# Mutating a minibinder against EIIA-man

The target is EIIA-man from Latilactobacillus, possibly a single domain of it.

Target sequence: MSKIIISGHGQYSIGLLNAFHMIFGENNGYCAVPFLKGEGIPQLQAKIATAVDDFKTEEPILIMVDIFGGTPYNAATQWIYDKPEMDVISGTNLPLLLEAATDLNENDIQQLVSDLLTAVPETVVDFSEKIQAIKTQNDEEEDDLL

Starting 70-residue minibinder: GMNFKDLVKMAKELIKKAKDPRDKRKIRGLLGIAEYFKRDPGASESADGRKYIFNLLKKKLDEFDKKINQ

A model of the two together, with the target as the first chain:
Amino acid sequence: MSKIIISGHGQYSIGLLNAFHMIFGENNGYCAVPFLKGEGIPQLQAKIATAVDDFKTEEPILIMVDIFGGTPYNAATQWIYDKPEMDVISGTNLPLLLEAATDLNENDIQQLVSDLLTAVPETVVDFSEKIQAIKTQNDEEEDDLL
Amino acid sequence: GMNFKDLVKMAKELIKKAKDPRDKRKIRGLLGIAEYFKRDPGASESADGRKYIFNLLKKKLDEFDKKINQ
């Protein structure tokens, strides 16, 4: 099964993994690699390398990070550059981690990423937009009664 | 409505019908998750989290149902 590394600033990855476990339960396929104060790319890459080695797997590994172009993103992309069974995505949130958990049987890293990217628009919901859509539907139903 | 037992039944029926080996593998993954939540009500420590997983699995199985039965 594919493996997931979560990385991000401070306690970001640790907090997300804790929330993921609260909802999904324990999953041996997920690991948190925090980017802490005083660290740079070499220190974070060493932690990524340890996490990859600890999985003891030839299965695909996806690194899911906080912000595009931040140190977790740059460390991860530079580390995986020559590893075609690995990829990096940014903008990670809890719904996206839950989405990934349903598709870990996918053996093709590019297909796993494609499936996740398809889900992204559904992972963030604006209340005002949702209420406006309901209001528009109700107005159309009332007009039909005329 | 539907519960995790119903999702297990749906996934098993879809596996029998699926012709694409990749689809079968994905549905087997969904089946394993549905069986896990069916057998262990405490797998999620959160009632709203459990409902979220149910809806996520149902959405994915419905998508396979449309693909396979069209």

All structures and binding outcomes here are computer predictions, not measurements.

The binder uses its second and third helices and the loop between them. Its Ile33, Phe37 and Ile53 gather around target Phe24, while the loop hydrogen-bonds to the backbone of target Met22 and Ile23. Binder Arg25 holds target Asn105, and Lys26, Lys59 and Lys60 pair with target acids.

Each round mutates the best design so far and is judged against it. Only improvements are carried forward.

## Round 1

Problem: Determine whether mutating Arg25 to Phe and Lys26 to Arg retains, exceeds or falls short of the starting design's predicted binding.

Solution: It falls far short, and no reliable binding pose emerges. Arg25 had hydrogen-bonded to target Asn105, and Lys26 had paired with target Asp103, Glu106 and Asp115. Phenylalanine's ring plausibly suits this polar patch poorly, though neither mutation is isolated.

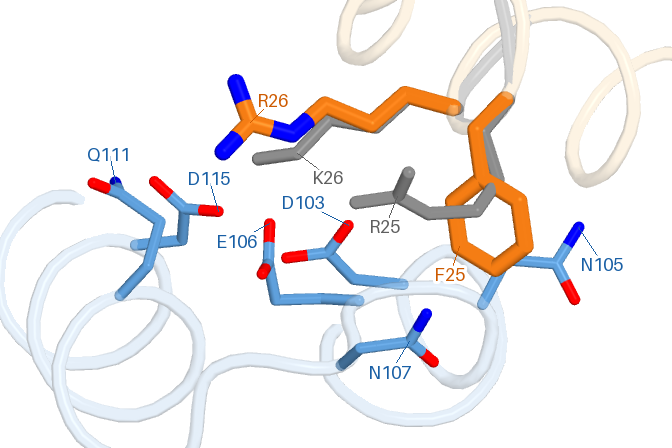
Arg25 to Phe and Lys26 to Arg, overlaid on the earlier pose near target Asp103, Asn105 and Glu106, with old side chains gray, new ones orange and target residues blue. Only one of the repeated predictions is pictured each time, with dashes for its possible hydrogen bonds; the description keeps to bonds found in a majority of the models.

## Round 2

Problem: How does Ile53 to Val alter predicted recognition of the target?

Solution: Recognition is essentially unchanged. The shorter side chain loses target Ile23 but keeps Phe24, which apparently suffices.

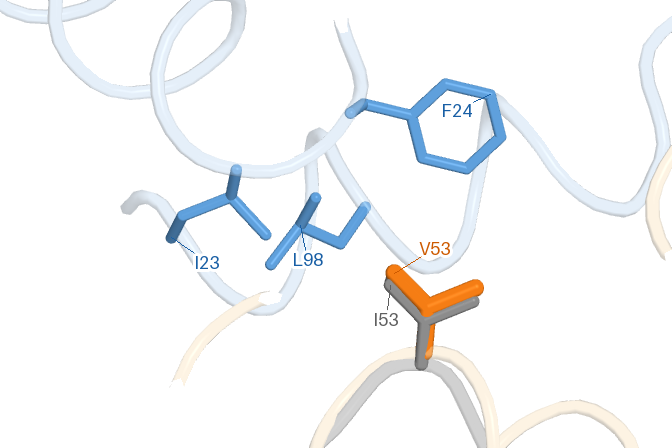
Ile53 to Val beside target Ile23, Phe24 and Leu98.

## Round 3

Problem: Will Glu45 to Lys and Glu63 to Arg let the binder engage the target more strongly?

Solution: Yes, more strongly in the prediction, and both carry forward. Lys45 keeps the backbone bond to target Met22 and now also rests against it. Arg63 forms a salt bridge with target Glu122, where glutamate had no lasting contact. Swapping acids for bases probably suits this acidic surface, although credit cannot be divided.

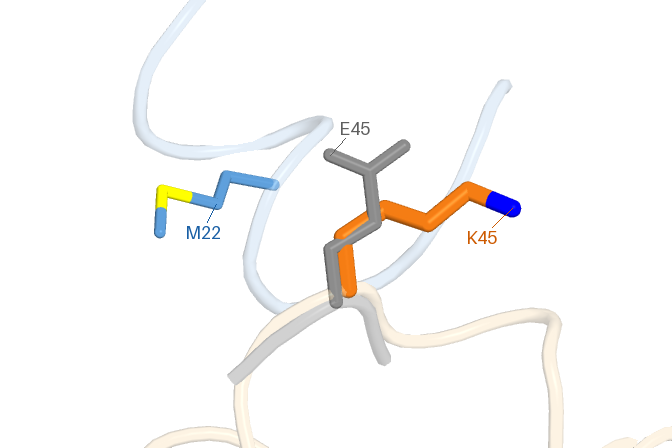
Glu45 to Lys beside target Met22.

## Round 4

Problem: Determine how Tyr36 to Met, Phe37 to Met and Lys59 to Tyr compare in predicted binding with the best design so far.

Solution: They fall short. Both methionines lie against target Phe24, but target Glu122 loses its salt bridges to binder positions 59 and 63. The missing charge pairs may explain the decline.

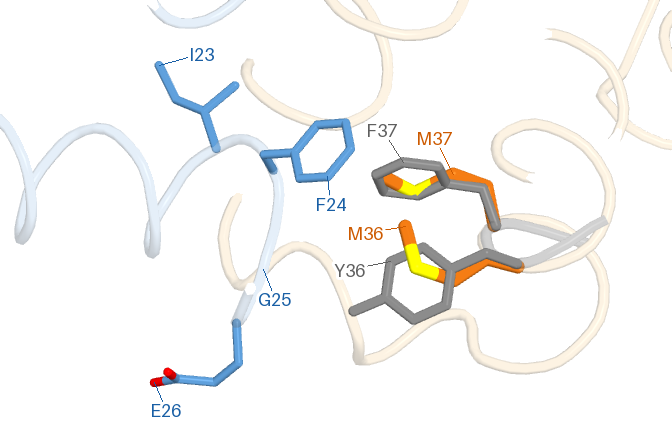
Tyr36 to Met and Phe37 to Met near target Phe24, Gly25 and Glu26.

## Round 5

Problem: How do Arg25 to Ser and Lys45 to Trp alter predicted recognition?

Solution: Recognition worsens sharply, leaving no dependable pose. Arg25 had lain along target Asn105 and Asn107, and Lys45 against target Met22. Both replacements of Arg25 accompany a collapse, suggesting it matters, though each has a companion mutation.

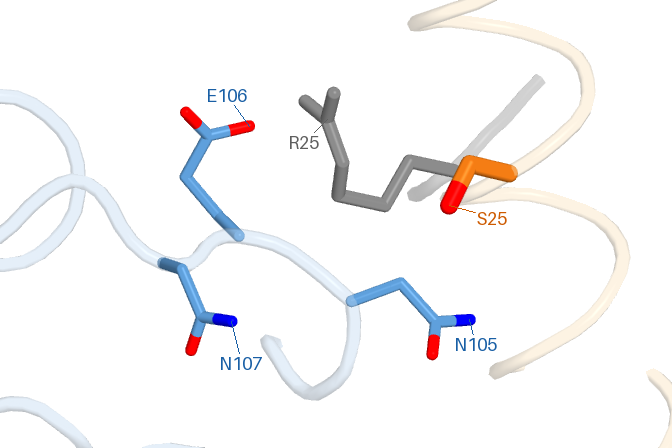
Arg25 to Ser near target Asn105, Glu106 and Asn107.

## Round 6

Problem: Will Tyr36 to Glu, Ala43 to Met and Lys60 to His strengthen engagement?

Solution: No, predicted binding is about as strong. Positions 36 and 43 make little contact before or after. His60 trades salt bridges with target Glu99 and Asp103 for a hydrogen bond to Glu99 and stays against target Thr102, so a full charge seems dispensable here.

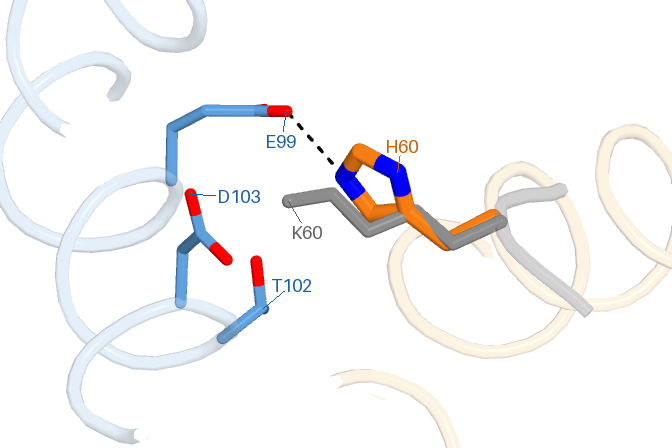
Lys60 to His beside target Glu99, Thr102 and Asp103.

## Round 7

Problem: Determine whether Leu30 to Ile with Lys60 to Arg retains, exceeds or falls short of current predicted binding.

Solution: It falls far short. Position 30 still only grazes target Thr102. Arg60 keeps both salt bridges but loses the hydrogen bond to Thr102, and binder Arg22 releases target Gln111. These modest shifts do not explain so large a drop.

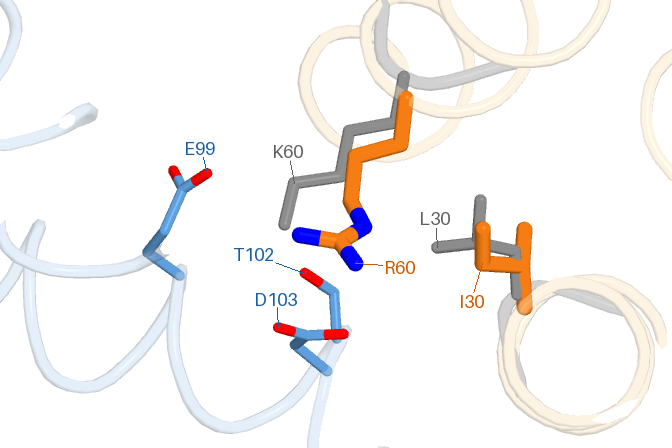
Leu30 to Ile and Lys60 to Arg near target Glu99, Thr102 and Asp103.

## Round 8

Problem: How do Arg28 to Gln, Phe37 to Glu and Ile53 to Val alter predicted recognition?

Solution: Recognition worsens. Gln28 stays peripheral and Val53 keeps its contacts, but Glu37 abandons target Phe24 and the binder loop's backbone bonds rearrange. Since Val53 alone was tolerated, an acid beside that hydrophobic ring is the likelier cause.

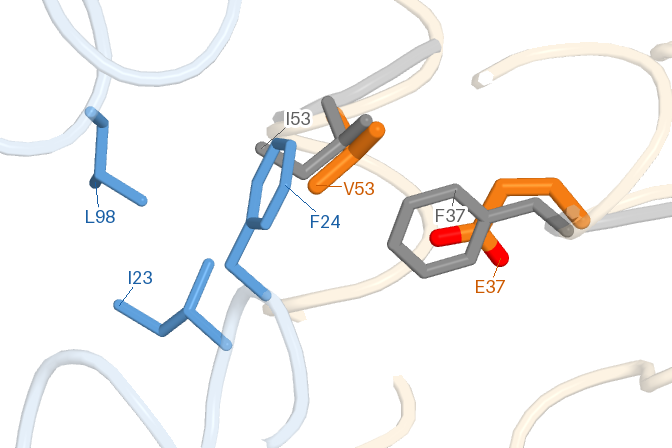
Phe37 to Glu and Ile53 to Val near target Ile23, Phe24 and Leu98.

## Round 9

Problem: Will Phe37 to His let the binder engage more strongly?

Solution: Yes, binding is predicted to strengthen, and His37 carries forward. Phenylalanine simply leaned on target Phe24, whereas histidine hydrogen-bonds to its backbone. Binder Tyr36 also gains a bond to the backbone of target Glu26, and Arg25 a salt bridge with target Glu106. A ring that can donate a hydrogen bond appears to suit this spot.

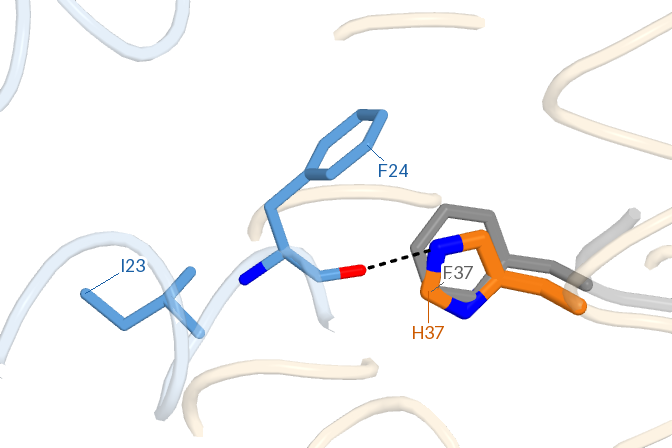
Phe37 to His beside target Ile23 and Phe24.

## Round 10

Problem: Determine how Ile33 to Leu with Arg63 to His compares in predicted binding with the best design so far.

Solution: It falls short. Leu33 still touches target Phe24 and Thr102, but His63 drops the salt bridge with target Glu122, probably because it is shorter and mostly uncharged. Binder Lys60 also loses bonds to target Thr102 and Asp103.

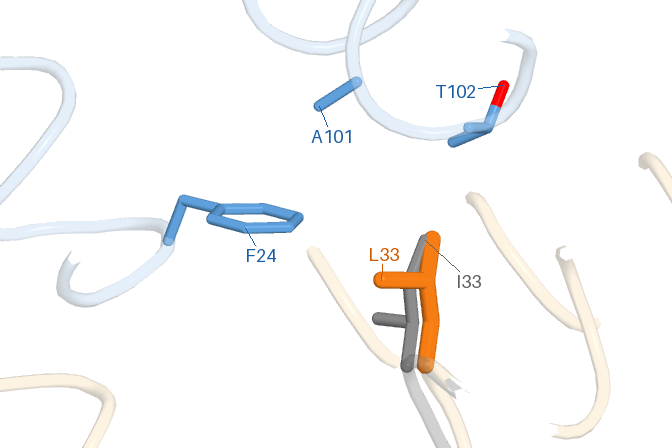
Ile33 to Leu beside target Phe24, Ala101 and Thr102.

## Round 11

Problem: How do Tyr36 to Ile and Ile53 to Val alter predicted recognition?

Solution: Recognition worsens. Val53 keeps its hydrophobic partners, but Ile36 has no hydroxyl to bond with the backbone of target Glu26, and binder Arg25 loses target Glu106. Tyrosine, replaceable in round 6, may matter more now that it makes this bond.

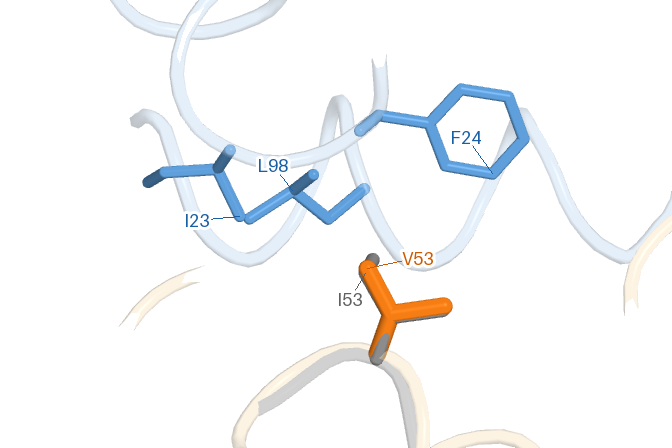
Ile53 to Val near target Ile23, Phe24 and Leu98.

## Round 12

Problem: Will Leu30 to Pro and Ile53 to Leu strengthen engagement?

Solution: No, the predicted strength is about the same. Pro30 only brushes target Thr102, Leu53 keeps target Phe24 but loses Ile23, and binder Arg25 loses its hydrogen bonds to target Asn105. The contacts do not explain this tolerance, surprising for proline in a helix.

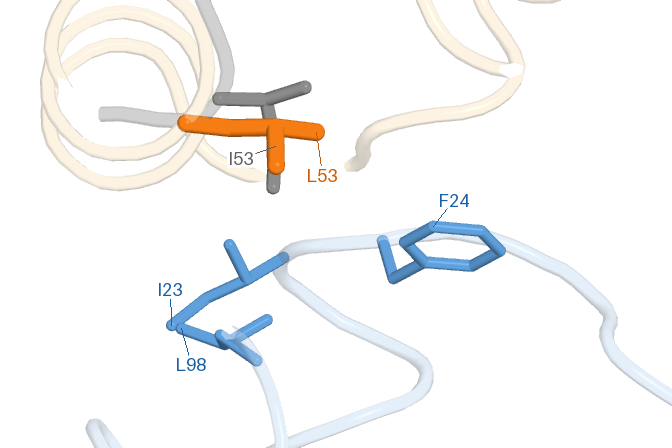
Ile53 to Leu beside target Ile23, Phe24 and Leu98.

## Round 13

Problem: Determine whether Arg28 to Glu, Ser46 to Thr and Lys60 to His together retain, exceed or fall short of current predicted binding.

Solution: They exceed it, and all carry forward. Glu28, like arginine, only skims target Asn105. Thr46 settles against target Met22, perhaps through its added methyl group. His60 again exchanges salt bridges for a hydrogen bond to target Glu99. No single mutation can claim the gain.

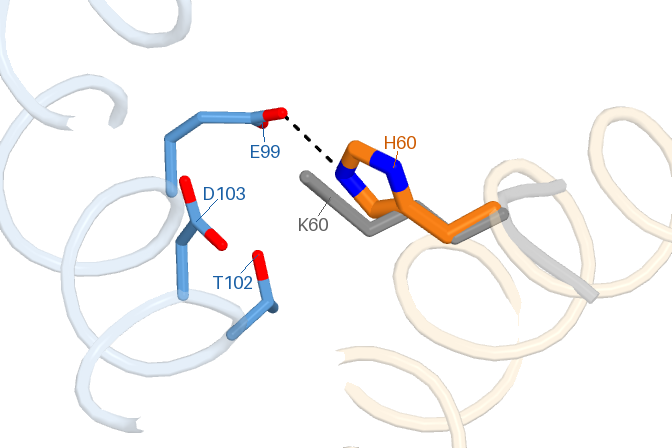
Lys60 to His near target Glu99, Thr102 and Asp103.

## Round 14

Problem: How does Ile53 to Val alter predicted recognition in this background?

Solution: Recognition is essentially unchanged. Valine touches target Ile23 and Phe24 just as isoleucine does, suggesting that hydrophobic character matters more than exact size.

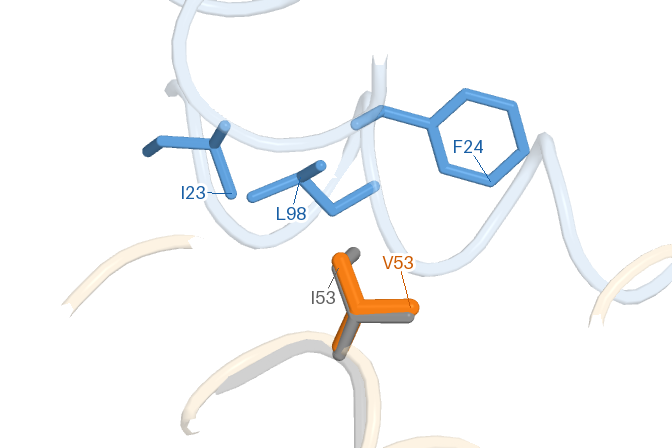
Ile53 to Val with target Ile23, Phe24 and Leu98.

## Round 15

Problem: Will Ala43 to Arg let the binder engage more strongly?

Solution: No, less strongly in the model. Alanine made little contact, while arginine bonds to the backbone of target Gly25 and Glu26. However, binder Tyr36 loses Glu26 and Arg25 loses target Glu106. The new bonds seem to displace more useful ones.

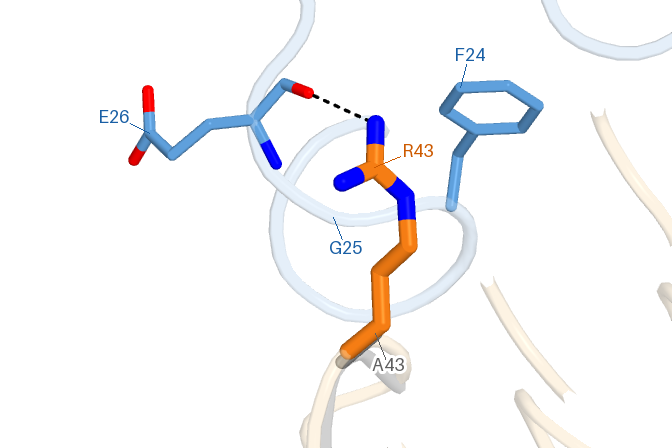
Ala43 to Arg beside target Phe24, Gly25 and Glu26.

## Round 16

Problem: Determine how Lys26 to Arg, Ala43 to Arg and Gln70 to Ser compare in predicted binding with the best design so far.

Solution: They fall short. Arg26 exchanges target Asp115 for bonds to Asp103 and Thr102, and position 70 stays uninvolved. Binder Tyr36 and Arg25 suffer the same losses as in round 15, so Arg43 could account for the decline.

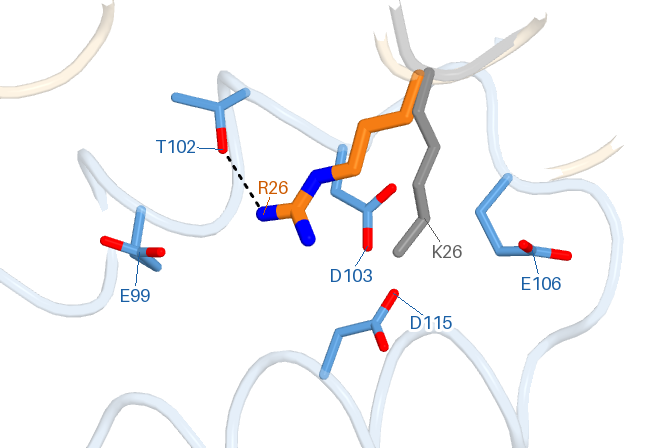
Lys26 to Arg near target Thr102, Asp103 and Asp115.

## Round 17

Problem: How do Lys26 to His and Ala43 to Phe alter predicted recognition?

Solution: Recognition worsens greatly. His26 hydrogen-bonds to target Thr102 and Asp103 but forms no salt bridge. Phe43 presses against target Phe24 and Gly25, while binder Tyr36 and Thr46 lose their holds. Lost charge, loop crowding or both may be responsible.

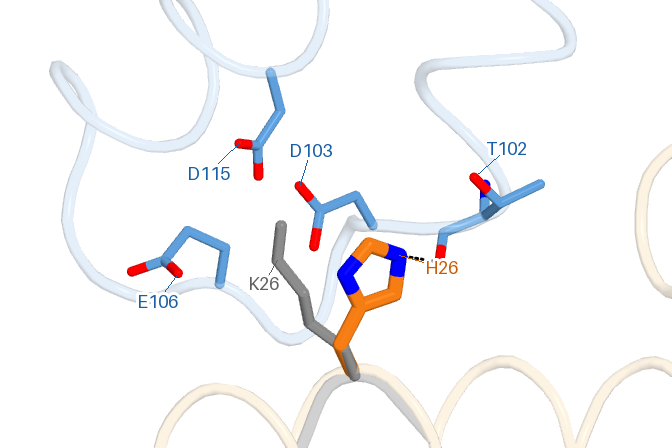
Lys26 to His near target Thr102, Asp103 and Asp115.

## Round 18

Problem: Will Asn3 to Thr and Lys26 to Arg strengthen engagement?

Solution: No, the modelled strength is about equal. Position 3 stays out of contact. Arg26 swaps target Asp115 for salt bridges with Glu99 and Asp103, so either long, positive side chain seems acceptable. This points toward Phe25 as the trouble in round 1.

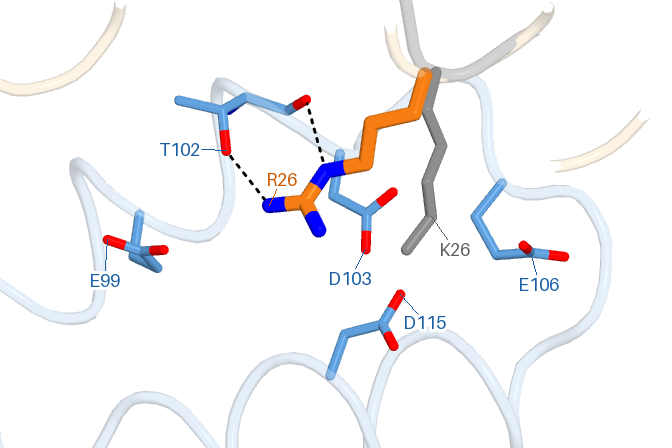
Lys26 to Arg near target Glu99, Asp103 and Asp115.

## What this target wants

The best design comes from round 13. It carries Glu28, His37, Lys45, Thr46, His60 and Arg63, and is predicted to bind far better than the start, with a confidently modelled interface.

Final sequence: GMNFKDLVKMAKELIKKAKDPRDKRKIEGLLGIAEYHKRDPGASKTADGRKYIFNLLKKHLDRFDKKINQ

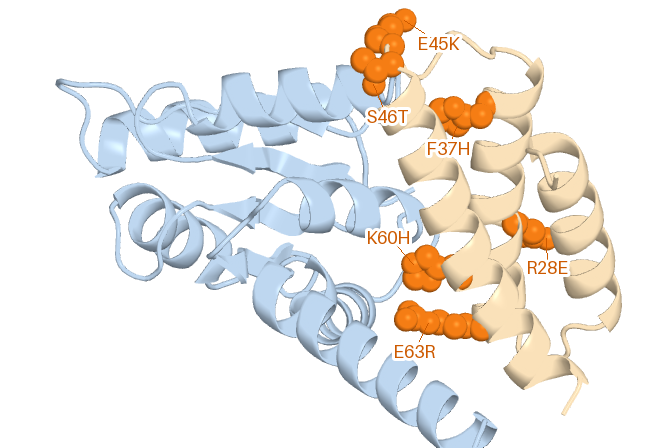
The final complex, with the target pale blue, the binder pale orange and mutated side chains as orange spheres.

The predictions favor a hydrophobic centre with polar edges. Binder Ile33 and an aliphatic residue at 53 cover target Phe24, while Tyr52 and Leu56 meet target Leu98. His37 and Tyr36 supply hydrogen bonds to the backbone of target Phe24 and Glu26, and the binder's Ser44, Lys45 and Thr46 hold target Met22 and Ile23.

Long, positive side chains suit the target's acids: binder Arg22 and Arg25 at Glu106, lysine or arginine at 26 near Asp103, and Lys59 and Arg63 at Glu122. Histidine serves at 60, beside target Glu99.

The predictions argue against arginine at 43 and, less certainly because other mutations came along, against replacing Arg25, removing the charge at 26, 59 or 63, or introducing Glu37, Ile36, Phe43, or Ile30 with Arg60.